# Substitutions in a nanobody against a PepSY domain-containing protein

The target was a PepSY domain-containing protein from Actinomycetota.

Target sequence, possibly a single domain: MEVSKKRASQLVGLSERASELCAEINGWGYRVVQRDGEDFAVTMDYRSNRINVKIKDDEVTEVTVG

Starting nanobody, numbered sequentially along the chain: EVQLQESGGGLVQAGGSLRLSCAASGSLSLLDLIGWYRQAPGKQREVVAVITKFGTTMYVDSVKGRFTISRDNAKNTVYLQMNSLKPEDTAVYYCNVRYLYDSDREEWGKGTLVTVSS

Backbone model:
Amino acid sequence: MEVSKKRASQLVGLSERASELCAEINGWGYRVVQRDGEDFAVTMDYRSNRINVKIKDDEVTEVTVG
Amino acid sequence: EVQLQESGGGLVQAGGSLRLSCAASGSLSLLDLIGWYRQAPGKQREVVAVITKFGTTMYVDSVKGRFTISRDNAKNTVYLQMNSLKPEDTAVYYCNVRYLYDSDREEWGKGTLVTVSS
Repeated sequence: MEVSKKRASQLVGLSERASELCAEINGWGYRVVQRDGEDFAVTMDYRSNRINVKIKDDEVTEVTVG
Repeated sequence: EVQLQESGGGLVQAGGSLRLSCAASGSLSLLDLIGWYRQAPGKQREVVAVITKFGTTMYVDSVKGRFTISRDNAKNTVYLQMNSLKPEDTAVYYCNVRYLYDSDREEWGKGTLVTVSS
């Protein structure tokens, strides 16, 4: 259930949709925190089973756990 | 447009093994995500295993340690090695691809039936 940082970082470079499907297969929560330079309003909680992604031109540029 | 043809399905006793193949009509190099899905009678189609364009593999918990997805880019073919098969693995197995530059576009194969007898 907990996200592995190493495995999560392997989603960098995938499309948004592919990264979401990968999160689903691993049982991870998934949220987009930034798309094309625009930050989204997200909760300030921490979840060890969720990844937060930044997207640019339909490509994951950053993945963090929380 | 990539066309997909699965093969390797059949009837096998529990504990047995099968290897599925998915032959693609075009290059795998422009694909974002390649996967195997399955659908049992009366159930929704579910993901089984995926392999990314970078070679990272991921599996649902129910098949971890028993199934292995792999790809051979030279043959434009993706494989699913299925070991320690259980009756619960009985389903039609489908190959699926998603394109790197067209995030909503995906293609499916026609499916290959795997039947695991107890």

All structures and effects described here came from computational prediction rather than measurement, and real binding may differ.

## Trial 1: D32G

Following D32G, predicted binding was greatly reduced relative to the starting design, which served as the reference. In the binder's CDR1, D32 had rested against target S15 and hydrogen-bonded to it, including to its backbone. The glycine variant could not be placed reliably on the target. Removing the side chain probably cost a polar anchor and may also have loosened the loop.

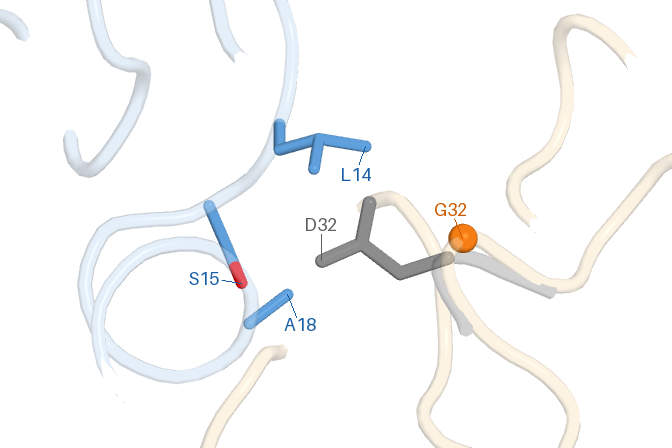
D32G beside target L14, S15 and A18, with the old side chain in gray, the new residue in orange and target residues in blue. Only one of the repeated predictions is pictured each time, with dashes for its possible hydrogen bonds; the text goes by what most predictions agree on, which may be fewer bonds.

## Trial 2: F54Y+Y59F

The prediction was that F54Y+Y59F weakened binding. In CDR2, Y54 lay against target G13 and L14 as phenylalanine had, while binder position 59 only grazed target I25 with either ring. Binder M58 even gained a contact with target L11, so the contacts did not explain the loss.

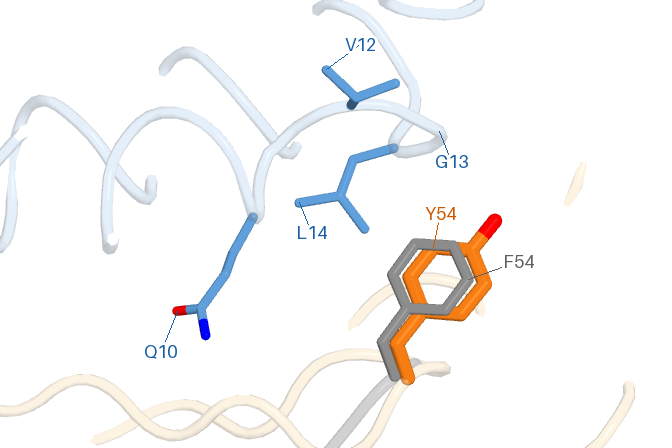
F54Y near target Q10, V12, G13 and L14.

## Trial 3: V50S+S103T

With V50S+S103T, recognition of the target was expected to deteriorate sharply. V50 in CDR2 had touched target I25, and S103 in CDR3 had hydrogen-bonded to target D58. No dependable binding arrangement emerged for the variant. Serine is a poor partner for a hydrophobic isoleucine, and threonine's extra methyl could have disturbed the hydrogen bond, so either substitution might have been responsible.

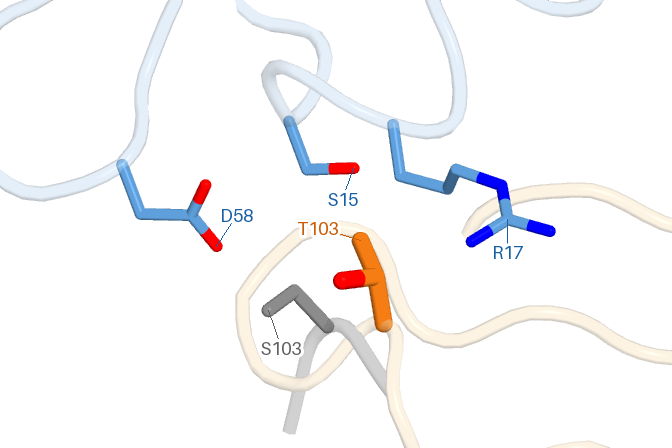
S103T overlaid on the reference pose, near target S15, R17 and D58.

## Trial 4: D32V+Y59D

In comparison to the reference, the binder carrying D32V+Y59D showed a loss of predicted affinity. Binder V32 traded the hydrogen bonds to target S15 for nonpolar contacts with target L14 and A18. Binder position 59 still only brushed target I25, and binder S103 gained contact with target R17. The added packing apparently did not repay the lost hydrogen bonds, although the new charge at 59 may also have mattered.

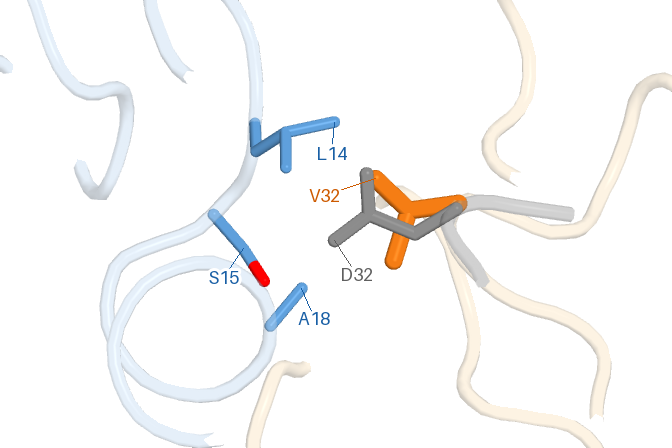
D32V beside target L14, S15 and A18.

## Trial 5: K53N+F54H

Against the target, the K53N+F54H variant was predicted to perform worse than the reference. These CDR2 neighbours had both leaned on target L14, with K53 hydrogen-bonding to the backbone of target G13 and F54 covering that glycine. The variant's placement was uncertain. Smaller polar side chains plausibly covered this target loop less well.

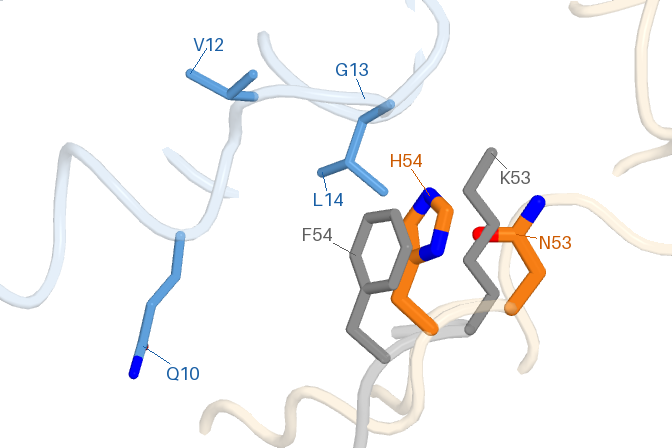
K53N+F54H near target Q10, V12, G13 and L14.

## Trial 6: L33F+T52V

Following L33F+T52V, modelled binding fell steeply. L33 in CDR1 had nestled against A18 and L21 on a target helix, while T52 in CDR2 had met target L14. No trustworthy complex was obtained. Phenylalanine may have crowded the helix, or the binder may have needed the threonine hydroxyl that valine lacks.

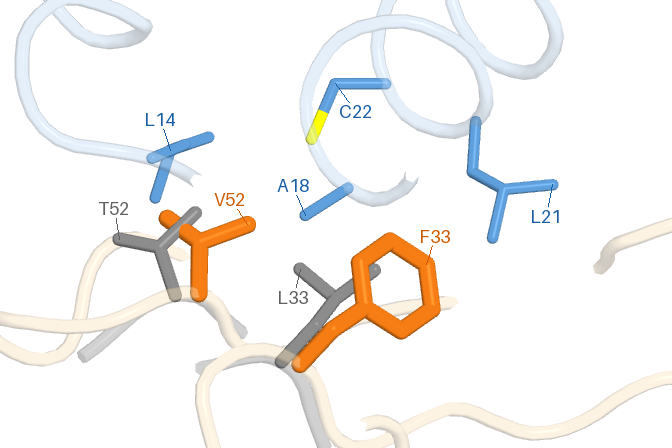
L33F+T52V with target L14, A18, L21 and C22.

## Trial 7: D32I+R98N

The expectation was that D32I+R98N weakened binding severely. Isoleucine could not reproduce the side-chain hydrogen bonding of binder D32 to target S15. In CDR3, R98 had lain against target R17 despite their shared positive charge. Asparagine removed that repulsion, but any benefit was hidden in a variant whose position on the target remained unresolved.

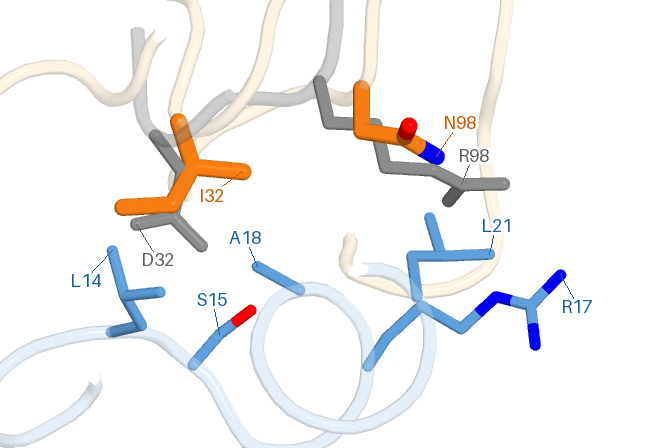
D32I+R98N with target L14, S15, R17, A18 and L21.

## Trial 8: D32Y+M58W

With D32Y+M58W, recognition was predicted to deteriorate greatly. Large aromatic rings replaced both the binder's aspartate at target S15 and its CDR2 methionine, which had touched target C22. The new contacts could not be established. Crowding was a reasonable suspicion at either site, since tyrosine is much larger than aspartate and tryptophan cannot bend to fit as methionine does.

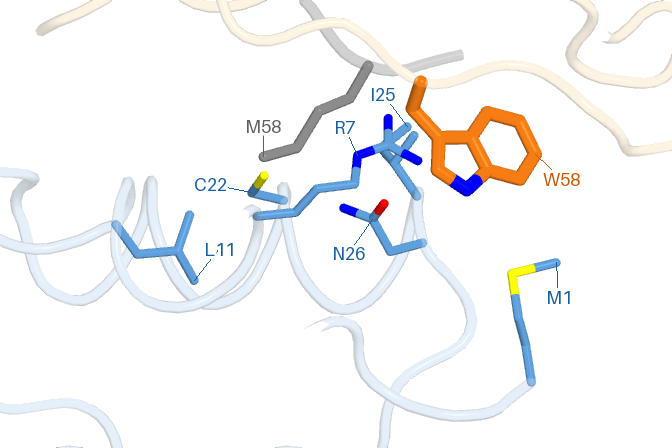
M58W among target M1, R7, L11, C22, I25 and N26.

## Trial 9: D32Y+T56S

In comparison to the reference, the binder carrying D32Y+T56S showed a large loss of computed affinity. It found no convincing fit on the target. Losing the aspartate's bonds to target S15 was again a likely contributor, as every variant lacking binder D32 had fared poorly. Serine also removed a methyl group from T56, the CDR2 residue that had rested on target Q10.

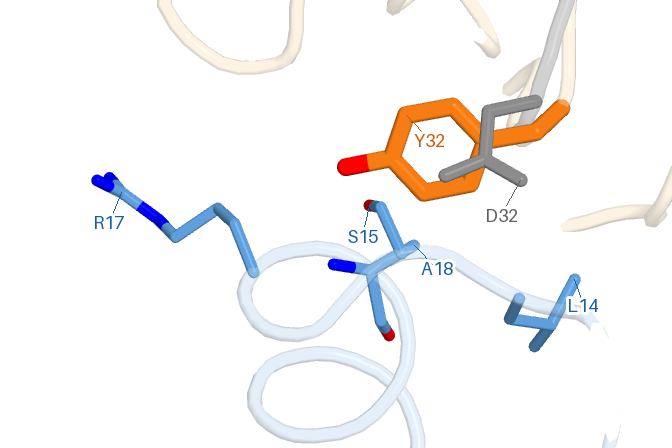
D32Y overlaid on the reference pose, near target L14, S15, R17 and A18.

## Trial 10: T56E

Against the target, the T56E variant performed far worse than the reference in the prediction. This single substitution showed that binder position 56 was sensitive in its own right. The variant had no reliable placement, but a long, charged glutamate presumably suited the spot beside target Q10 less well than a compact threonine, perhaps because shielding a charge from water is costly.

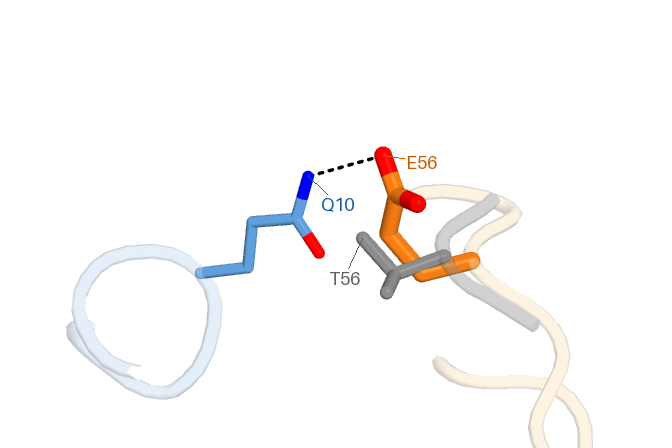
T56E beside target Q10.

## Trial 11: T56S+T57Y

Following T56S+T57Y, predicted binding was much reduced. In the reference, binder T56 had touched target Q10, and the backbone of binder T57 had hydrogen-bonded to target R7. The variant's contacts were too uncertain to read. A backbone bond needs no particular side chain, but tyrosine might have shifted CDR2, or serine might have packed too loosely.

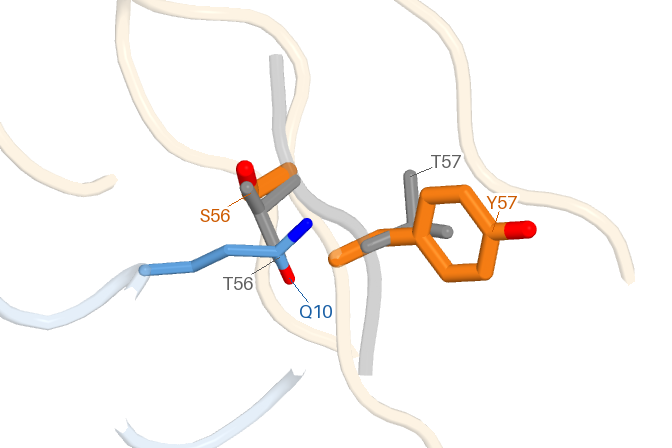
T56S+T57Y overlaid on the reference pose, near target Q10.

## Trial 12: L100R

The prediction was that L100R strengthened binding. L100 in CDR3 had made no lasting contact with the target, whereas arginine reached target S15 and E59 and formed a salt bridge with the latter. Its length and positive charge appeared to suit the target's acidic stretch from D57 to E59. This variant became the reference.

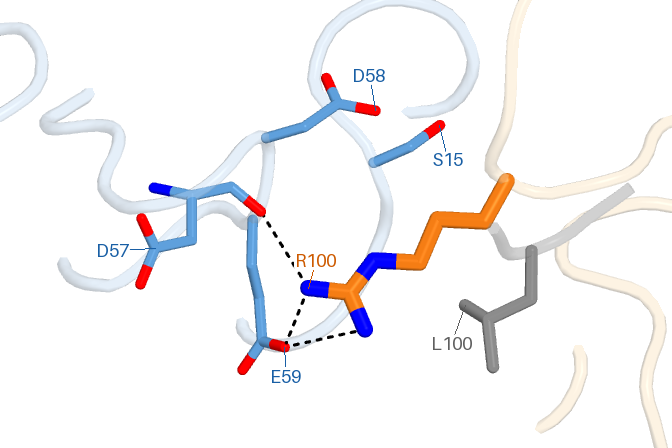
L100R with target S15, D57, D58 and E59.

## Trial 13: M58E

With M58E, recognition of the target was expected to deteriorate. In the new reference, binder M58 had contacted target L11 and C22. Glutamate lost L11, kept C22 and touched target I25, while adding a salt bridge to target R7 and a hydrogen bond to target N26. These attractive polar contacts probably failed to offset the cost of putting a charge on a largely hydrophobic patch, and methionine was retained.

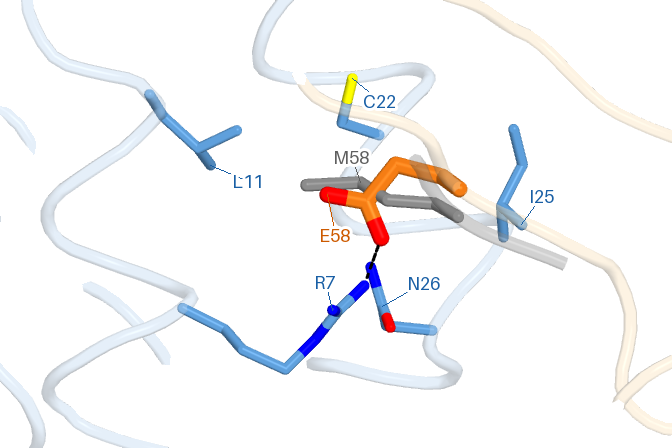
M58E among target R7, L11, C22, I25 and N26.

## Trial 14: R98G+Y101V

In comparison to the reference, the binder carrying R98G+Y101V showed essentially no change in predicted affinity. In CDR3, G98 removed the positive charge near target R17 but made no stable contact, while V101 touched target D58 where tyrosine had lacked a consistent partner. Binder V47 and V50 gained contact with target L21, and binder V60 with target I25, but the salt bridge from binder R100 to target E59 disappeared. Gains and losses may have cancelled, and neither substitution was kept.

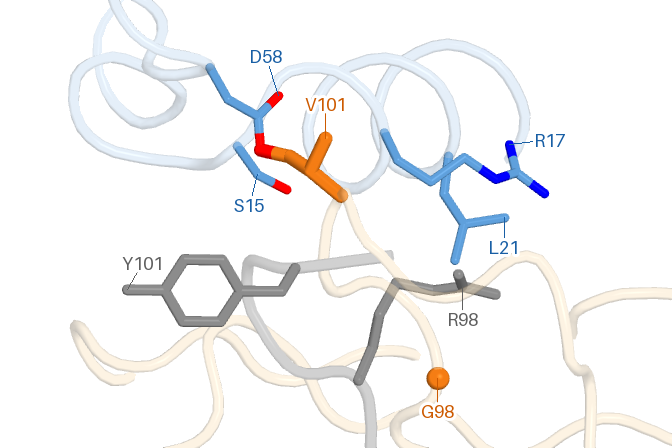
R98G+Y101V with target S15, R17, L21 and D58.

## Trial 15: L31F+T56V

Against the target, the L31F+T56V variant was predicted to perform better than the reference. Position 31 in CDR1 had no persistent target contact before or after, and binder V56 sat against target Q10 as threonine had. Valine keeps threonine's small, branched shape, unlike serine or glutamate, which may explain why it was accommodated.

Elsewhere, binder V60 met target I25 and binder S103 met target R17, while binder K64 approached the like-charged target R7. The binder also lost its D32 contact with target L14, its T57 backbone bond to target R7 and its R100 salt bridge to target E59. These mixed changes did not clearly explain the gain, and neither substitution could be credited alone. Both joined L100R in the reference.

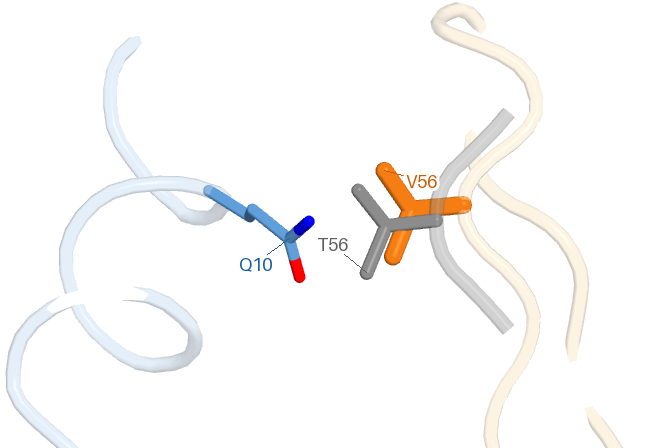
T56V beside target Q10.

## Trial 16: R98I+R105P

Following R98I+R105P, predicted binding was enhanced. Binder R98 had pressed against target R17 and L21, bringing two positive charges together. Isoleucine contacted target R17 and A18 without that repulsion, plausibly supplying packing that glycine could not. Position 105 in CDR3 had no regular target partner as either residue, but proline could have helped by stiffening the loop.

Binder D32 gained packing against target S15, framework V47 reached target L21, and binder T57 recovered its backbone bond to target R7. Binder K64 no longer sat near that arginine, while binder S103 lost its hydrogen bonds to target D58. Both substitutions were carried forward, their separate contributions unknown.

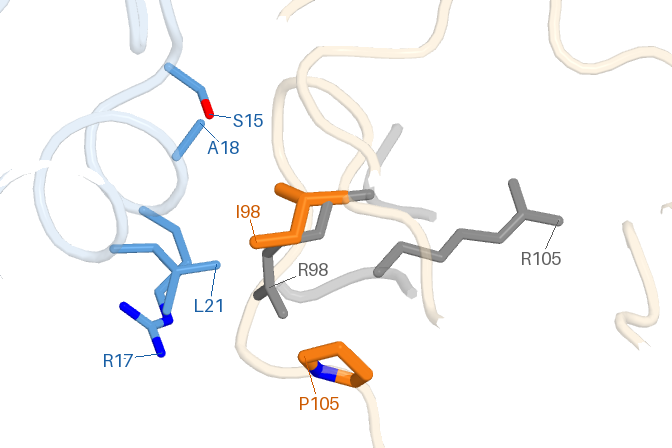
R98I+R105P with target S15, R17, A18 and L21.

## The resulting design

The best design carried L31F+T56V+R98I+L100R+R105P and was predicted to bind far better than the start, with a confidently modelled interface.

Its sequence was: EVQLQESGGGLVQAGGSLRLSCAASGSLSLFDLIGWYRQAPGKQREVVAVITKFGVTMYVDSVKGRFTISRDNAKNTVYLQMNSLKPEDTAVYYCNVIYRYDSDPEEWGKGTLVTVSS

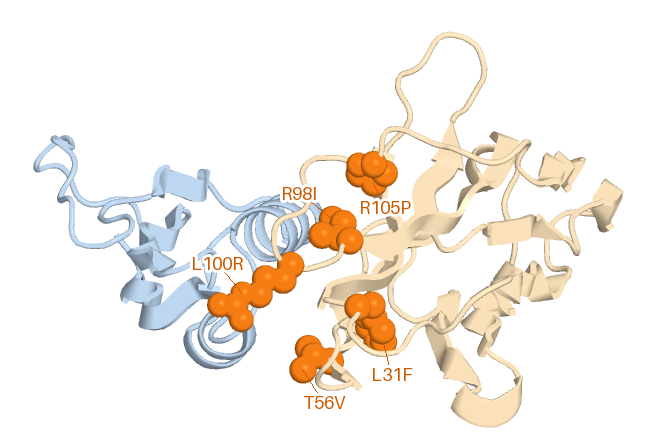
The whole final complex, with the target in pale blue, the binder in pale orange and side chains that differ from the start as orange spheres.

## What the predictions favored

Along the target's G13 to S15 loop, the predictions favored a binder with aspartate at 32 to hydrogen-bond to S15, and with T52, K53 and F54 covering the preceding residues. The target's helical face from A18 to I25 was met by hydrophobic binder side chains: L33, V50 and M58, supported by framework Y37, V47 and V60. Beside target Q10, a small, branched residue suited binder position 56, while the backbone of binder T57 held target R7.

In CDR3, the favored pattern matched the target's charges. In the final complex, binder R100 formed salt bridges with target D57 and E59, binder Y101 hydrogen-bonded to target D57 and D58, and target R17 was met by the binder's uncharged I98 and acidic D104. Of the retained substitutions, only L100R was shown to help by itself.

The clearest things to avoid were removing the side chain of binder D32 and placing glutamate at binder position 56 or 58. Bulky aromatics at binder positions 32, 33, 57 or 58, and smaller polar residues at 50, 53, 54 or 56, were also disfavored in the predictions, though only as members of pairs.